Student: An arginine on one strand of this bacterial cupin has all three of a nanobody's binding loops gathered around it. The cupin, our target, reads: MSESLLAPIKGAEHREVGGVAVDVVPVGNCRIKREIYPVGFRWSKNMKPQVGTDFCMHAHVGFLAQGEIHMEFADGCVQEYRAPQVLSIEPGHDGWVVGNEPAVVIEVDFGSDTCEWLGMTPHSH

The nanobody, our binder, starts as: QVQLVESGGGLVQAEGSLRLSCLVSGDVSFFDELGWYRQAPGKQREFVARILWYGFQEYADSVRGRFTISKDNSKKTLYLQMGSLQPEDTAVYYCRLDVFPDYWGQGTQVTVSS

Folding the sequences together gives this model.
């Protein structure tokens, strides 16, 4: 089970950024992405220097297939995600891997319009 | 690793035209969203135009009908053809590449005189 989860994805473009392995496949007007976040990953440490925003402004909609991720939003709210779990994570967060195994996320993405396409609203209490 | 370099800015009179280019170097894919943004002095960076991997193009209302976005995959270059330029279009223009993560160029100045 875990071997196929990490294997190369047929037809995907592979990219490694900030220690994250990313595979991307276009499907019509969306993209399916697999992201493998290493143990010890934190967006504000590993990704923020390249992106330059205060928080990750991407929505994450999909499936946490392995591992555990915690998110902290701009308002200080913390959410915990543990595989197996469907993800719906609004823009405006920091996130990090918890525990001793990589986190594997499979998500759907519509580029800058992801929130609009999926009817997502900004994070709030 | 991925770098975006804008060029083609300059000084132009109102109603004039300019063509901006953005050369993308490094390991990029045809699955990327590519776009142009601009920032006038004292203002927030704002969306201008984008082109998605399946060919859809979107423009800000303020530039629709005057600007045209395009790309040439063989040259790894994104273009912005700007026509009917007005003083309000004066800004630093940035190109953007978005898949994971966002990449930005350093910008090219466009100045439109009356």
């Amino acid at each position: 089970m875990s071997e196929s989860l990490l294997a190369p994805i047929k037809g995907a473009e592979h990219r490694e950024v900030g220690g994250v392995a990313v595979d991307v496949v276009p499907v019509g007007n969306c993209r399916i992405k697999r992201e493998i976040y290493p143990v010890g990953f934190r967006w504000s440490k590993n990704m923020k220097p390249q992106v330059g925003t205060d928080f990750c402004m991407h929505a994450h909609v999909g499936f946490l297939a392995q591992g555990e991720i915690h998110m902290e939003f701009a308002d200080g709210c913390v959410q915990e995600y543990r595989a197996p779990q469907v993800l719906s994570i609004e823009p405006g967060h920091d996130g990090w891997v918890v525990g001793n195994e990589p986190a594997v996320v499979i998500e759907v993405d519509f580029g800058s319009d992801t929130c609009e396409w999926l009817g997502m609203t900004p994070h709030s209490h | 690793q991925v770098q975006l370099v804008e060029s083609g800015g300059g000084l132009v009179q109102a109603e004039g035209s300019l063509r901006l280019s953005c050369l993308v170097s490094g390991d990029v894919s045809f699955f990327d969203e590519l776009g142009w943004y601009r920032q006038a002095p004292g203002k927030q960076r704002e969306f201008v135009a984008r082109i998605l991997w399946y060919g859809f193009q979107e423009y800000a209302d303020s530039v629709r009908g005057r600007f045209t976005i395009s790309k040439d995959n063989s040259k790894k270059t994104l273009y912005l053809q700007m026509g009917s330029l007005q003083p309000e279009d004066t800004a630093v223009y940035y190109c953007r590449l978005d898949v994971f993560p966002d990449y930005w160029g350093q910008g090219t100045q466009v100045t439109v005189s009356s």

Numbering runs sequentially along each chain. How do the two fit together?

Tutor: Every structure and binding effect here is computed, not measured. That arginine is the target's Arg31. The binder's CDR1 lies along the target's Glu13 and Arg15, CDR2 meets the loops carrying Asn29 and Asp113, and CDR3 reaches a largely hydrophobic patch around Val17 and Met47. Each mutant changes the binder and is compared with the running best.

Student: Does Asp32Asn, in CDR1, hurt binding?

Tutor: No, it is predicted to help, and becomes the running best. Asp32 forms a salt bridge with the target's Arg15, while Asn32 only grazes the target's Arg31. However, the binder's Asp27 and Phe30 gain backbone hydrogen bonds to Arg15 and Glu13, respectively. Giving up the salt bridge may let the loop settle better against that strand.

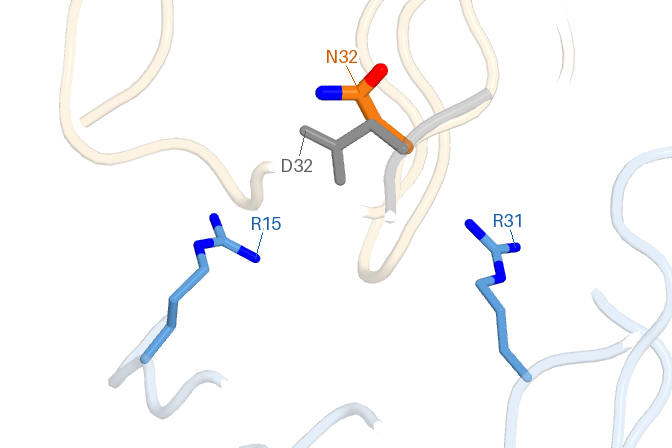
Asp32Asn near the target's Arg15 and Arg31, with the old side chain gray, the new one orange and target residues blue. Throughout, dashed lines are the polar contacts of just the one model drawn; a bond that most other predictions lack is treated as absent in the text.

Student: How does Glu33Asp, next door, alter the interaction?

Tutor: The predicted interaction is greatly diminished. Glu33 hydrogen-bonds to the target's Ser112, including its backbone, and the mutant has no reliable pose. Aspartate keeps the charge but is a carbon shorter, so reach may matter.

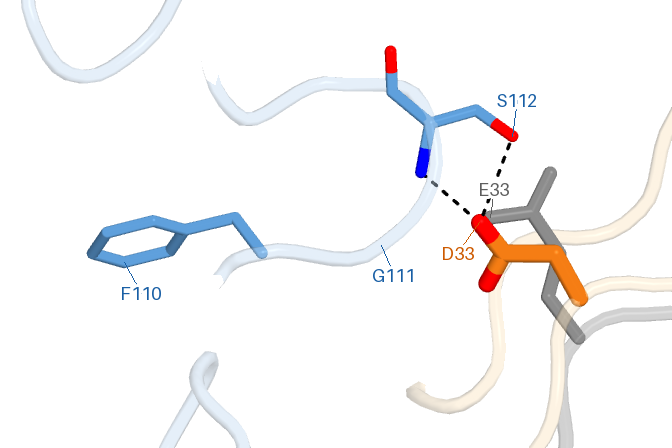
Glu33Asp with the target's Phe110, Gly111 and Ser112.

Student: What's the binding outcome of Val28Phe, also in CDR1?

Tutor: A large predicted reduction. Val28 only brushes the target's Glu13 and Arg15, and with phenylalanine the complex cannot be placed with confidence. A bulky ring might distort the loop, though the contacts don't establish that.

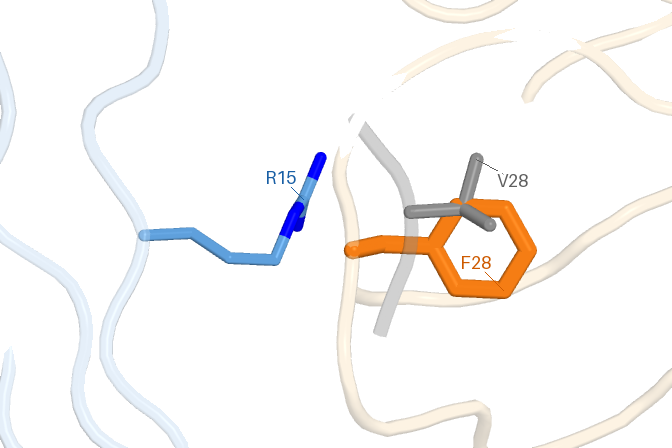
Val28Phe laid onto the earlier design's pose, near the target's Arg15.

Student: Does Asp102Asn, in CDR3, weaken binding?

Tutor: Yes, severely, in the prediction. Asp102 makes only marginal contact with the target's Val51 and His58, yet no trustworthy pose emerges for the mutant. Asparagine is nearly the same size, which suggests that the carboxylate itself matters.

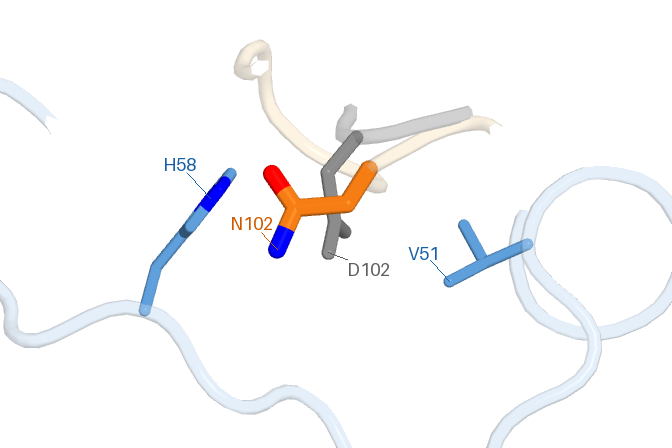
Asp102Asn laid onto the earlier design's pose, beside the target's Val51 and His58.

Student: What does Leu52Arg, in CDR2, do to the interaction?

Tutor: The modelled interaction is enhanced, and this mutant, still carrying Asn32, becomes the running best. Leu52 has no consistent partner. Arg52 forms a salt bridge with the target's Asp113 and a hydrogen bond to the backbone of Phe110, so a long, positive side chain seems to suit this acidic loop. The binder's Tyr37 and Asp98 also gain hydrogen bonds to the target's Ser112, while its Arg96 loses one.

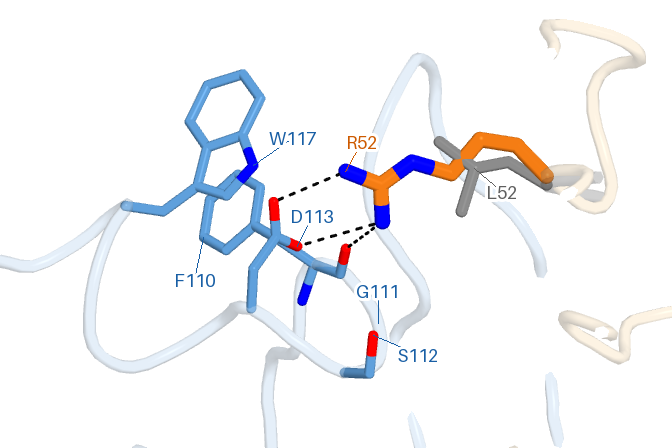
Leu52Arg with the target's Phe110, Gly111, Ser112, Asp113 and Trp117.

Student: What's the outcome of Pro101Ile, in CDR3?

Tutor: A reduction in predicted binding. Pro101 rests against the target's Val17, Met47 and Val51. Isoleucine keeps the valines but loses Met47, and the binder's Tyr37 loses its bond to Ser112. Proline's ring restricts the backbone, so it may be shaping the loop as well as packing.

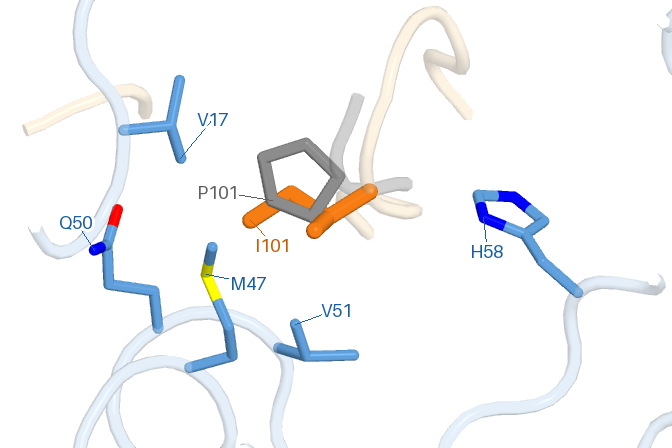
Pro101Ile among the target's Val17, Met47, Gln50, Val51 and His58.

Student: Does Glu33Ile hurt binding?

Tutor: Yes, predicted binding falls. Isoleucine removes a like-charge approach to the target's Asp113, but its side chain cannot replace the hydrogen bonds to Ser112. The binder's Trp53 also slips off the target's Phe110 and Gly111. Taken with the aspartate result, this suggests the position needs both length and a polar tip.

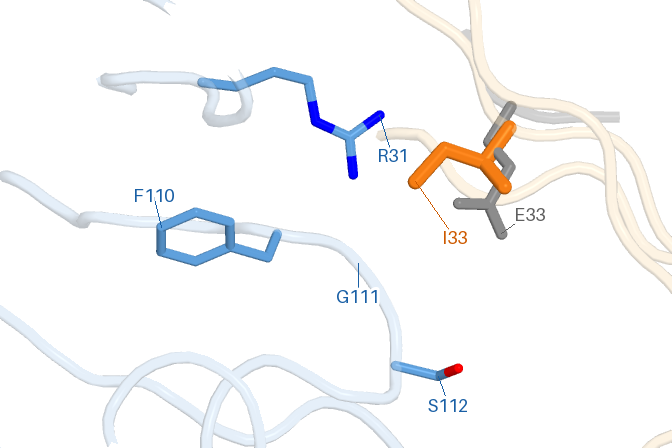
Glu33Ile with the target's Arg31, Phe110, Gly111 and Ser112.

Student: How does Pro101Trp alter the interaction?

Tutor: It is diminished in the prediction. Tryptophan keeps proline's partners and adds the target's Val20, Tyr37, Trp43 and Cys56. But the binder's Val99 comes off Arg31, and its Phe100 loses a backbone hydrogen bond to Arg15. As with isoleucine, proline's hold on the loop may be missed, and wider contact doesn't compensate.

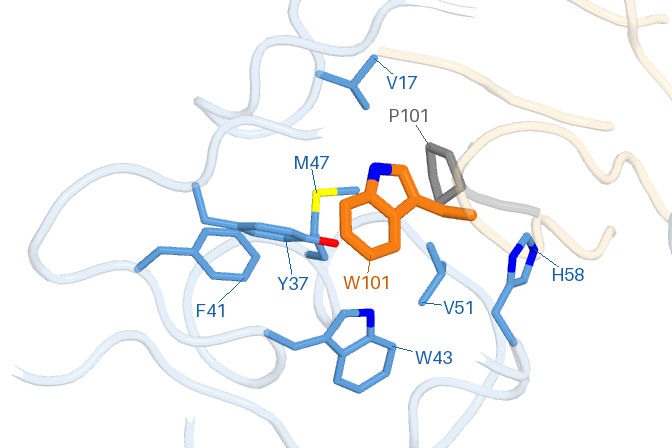
Pro101Trp among target residues including Val17, Tyr37, Trp43, Met47 and Val51.

Student: What's the binding outcome of Phe100Tyr, its neighbor?

Tutor: A predicted reduction. Phe100 nestles among the target's Val20, Val22, Glu35, Tyr37 and Met47. Tyrosine hydrogen-bonds to that Tyr37 instead of packing against it, and loses Val20. The hydroxyl probably costs more in fit and desolvation than its bond repays in this mostly nonpolar pocket.

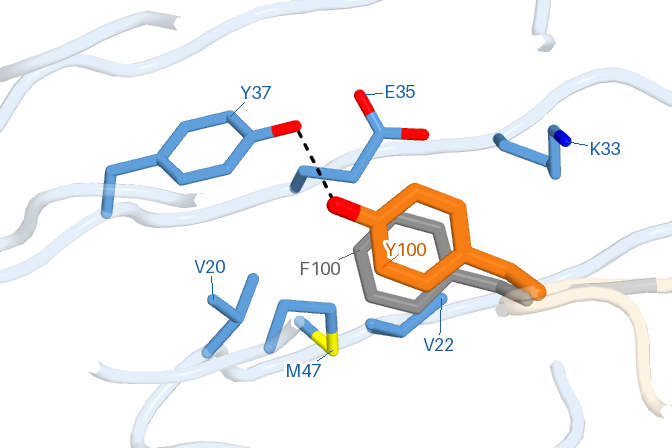
Phe100Tyr with the target's Val20, Val22, Lys33, Glu35, Tyr37 and Met47.

Student: Does Arg52Lys hurt binding?

Tutor: No, predicted binding is essentially unchanged. Lysine makes the same salt bridge to the target's Asp113 and the same hydrogen bond to the Phe110 backbone. Either long, positive side chain appears to serve, and the running best keeps arginine.

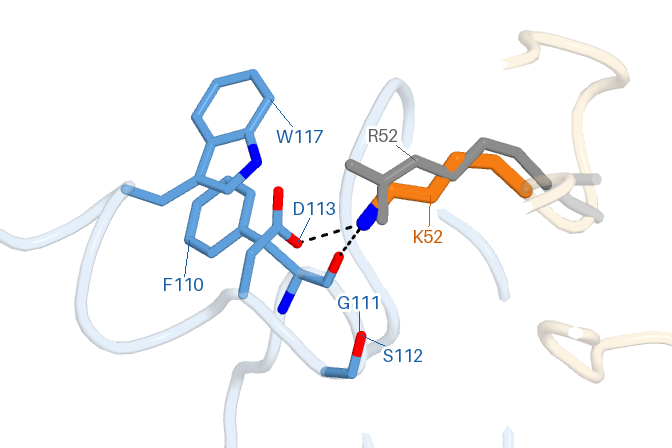
Arg52Lys beside the target's Phe110 to Asp113 stretch and Trp117.

Student: How does Tyr54Asn, in CDR2, change the interaction?

Tutor: The computed interaction is diminished. Tyr54 lies against the target's Asn29, whereas the smaller asparagine scarcely reaches Gly28 and Asn29. The lost packing may be part of the cost.

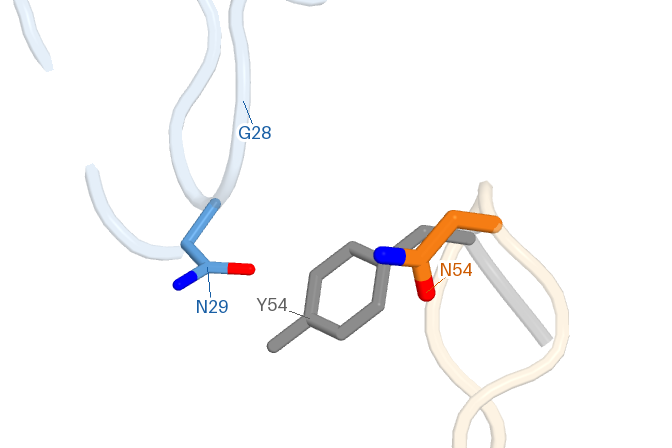
Tyr54Asn next to the target's Gly28 and Asn29.

Student: What's the outcome of Asp27His, in CDR1?

Tutor: A large drop in predicted binding, with no dependable pose. Asp27 has a backbone hydrogen bond to the target's Arg15, which histidine could in principle also make, so that contact doesn't explain the result. Aspartate may help maintain the loop's shape.

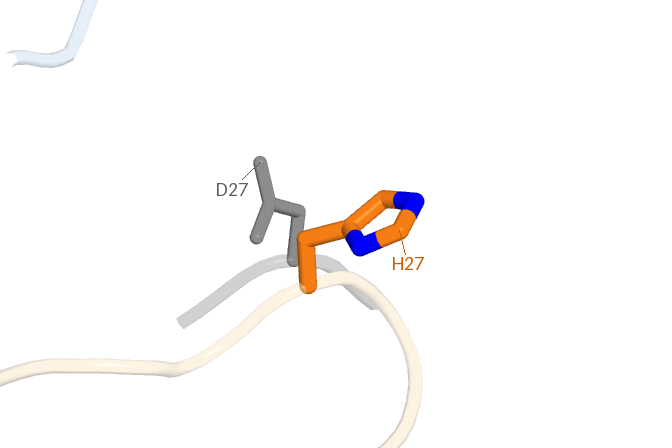
Asp27His laid onto the earlier design's pose, with no target residue close enough to be drawn.

Student: Does Asp102His impair binding?

Tutor: Yes, it is expected to bind more weakly. In the running best, Asp102 sits against the target's His58, and histidine does too. But the carboxylate is gone, and the binder's Asp98 loses its hydrogen bond to His58. Simply occupying the spot seems insufficient.

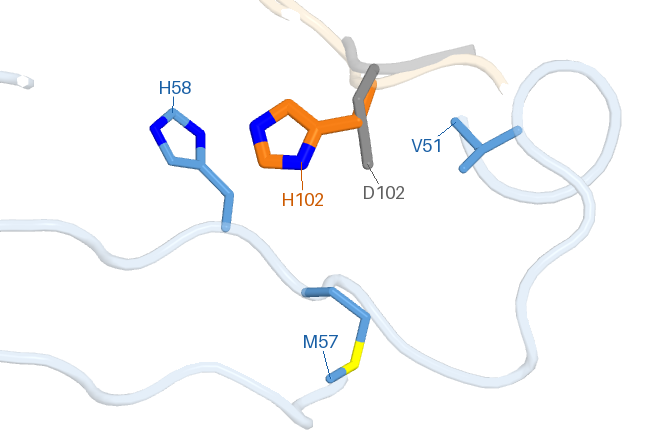
Asp102His with the target's Val51, Met57 and His58.

Student: And how does Asp102Arg alter the interaction?

Tutor: It is sharply diminished in the prediction, and the pose becomes uncertain. A long, positive side chain replaces the short acid beside the target's His58. Asparagine, histidine and arginine all do worse here, consistent with a preference for negative charge.

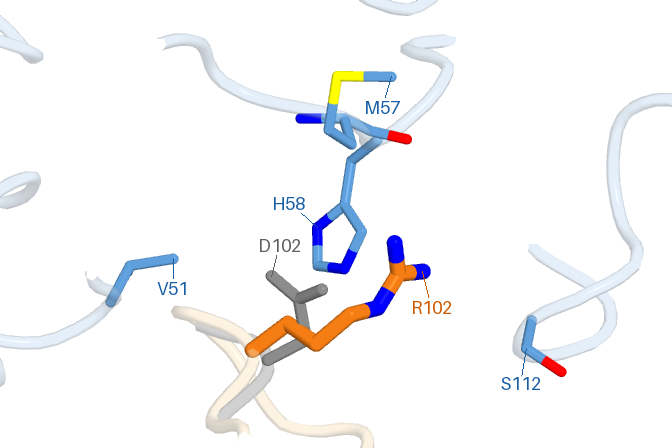
Asp102Arg laid onto the earlier design's pose, near the target's Val51, Met57, His58 and Ser112.

Student: What's the binding outcome of Phe30Lys, in CDR1?

Tutor: No meaningful predicted shift, so the running best keeps Phe30. Both residues make a backbone hydrogen bond to the target's Glu13, which may be why such different side chains are tolerated. Elsewhere, the binder's Asp98 loses hydrogen bonds while its Ser29, Trp53 and Val99 gain packing, perhaps an even trade.

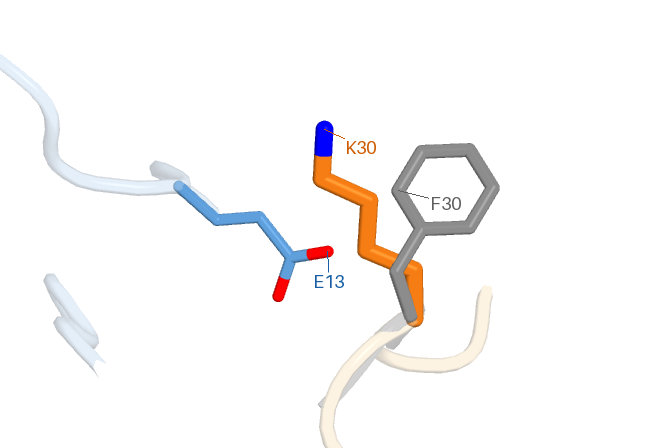
Phe30Lys beside the target's Glu13.

Student: Does Trp53Phe, in CDR2, hurt binding?

Tutor: Yes, modelled binding is weaker. Trp53 spans the target's Cys30, Arg31, Phe110 and Gly111. Phenylalanine keeps Cys30 and Arg31 and picks up Pro26 and Asn29, but lets go of Phe110 and Gly111. The larger indole seems necessary to bridge both stretches of the target.

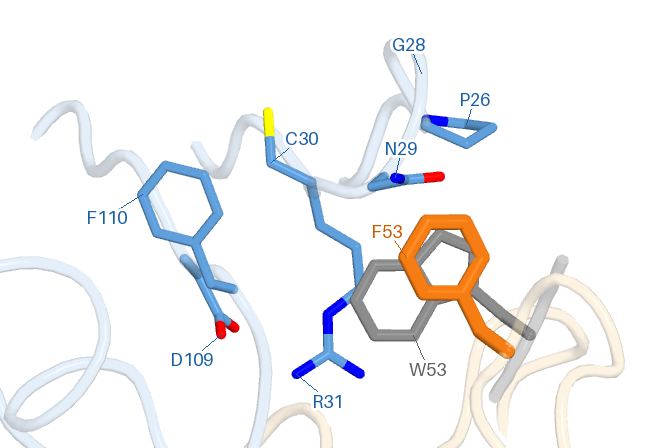
Trp53Phe among target residues including Pro26, Asn29, Cys30, Arg31 and Phe110.

Student: What does Tyr54Phe do to the interaction?

Tutor: The predicted interaction is diminished. Phenylalanine still lies against the target's Asn29, and tyrosine's hydroxyl shows no hydrogen bond to the target, so the contacts leave this unexplained. With asparagine also worse, neither a ring nor polarity alone appears to be enough.

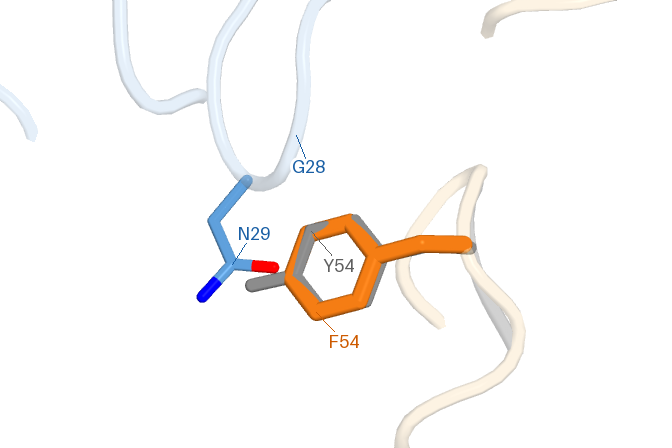
Tyr54Phe next to the target's Gly28 and Asn29.

Student: Which design is best overall?

Tutor: Asp32Asn/Leu52Arg, which has a confidently modelled interface and is predicted to bind far better than the starting nanobody. Its sequence is: QVQLVESGGGLVQAEGSLRLSCLVSGDVSFFNELGWYRQAPGKQREFVARIRWYGFQEYADSVRGRFTISKDNSKKTLYLQMGSLQPEDTAVYYCRLDVFPDYWGQGTQVTVSS

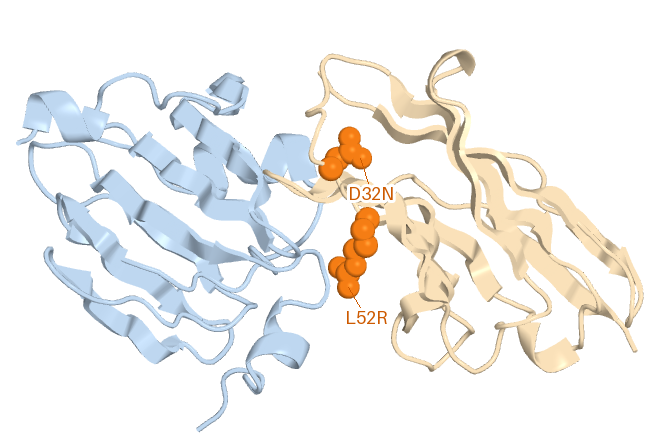
The whole final complex, with the target pale blue, the binder pale orange and the side chains changed by Asp32Asn/Leu52Arg as orange spheres.

Student: So what does this target want from a binder?

Tutor: At the target's Phe110 to Asp113 loop, the predictions favor a long, positive side chain at binder position 52, arginine or lysine, and glutamate at 33 to hydrogen-bond with Ser112. Alongside, they favor tryptophan at 53, spanning Arg31 and Phe110, and tyrosine at 54 against Asn29.

In CDR3, they favor phenylalanine at 100 and proline at 101 for the target's hydrophobic patch, with aspartate at 102 beside His58. In CDR1, they favor backbone hydrogen bonds to the target's Glu13 and Arg15, with Asp27 and Val28 retained and asparagine over aspartate at 32. Position 30 accepts phenylalanine or lysine.

They disfavor a bulky ring at 28, a shorter or nonpolar side chain at 33, smaller residues at 53 and 54, an added hydroxyl at 100, larger hydrophobic residues at 101, and loss of the acid at 27 or 102.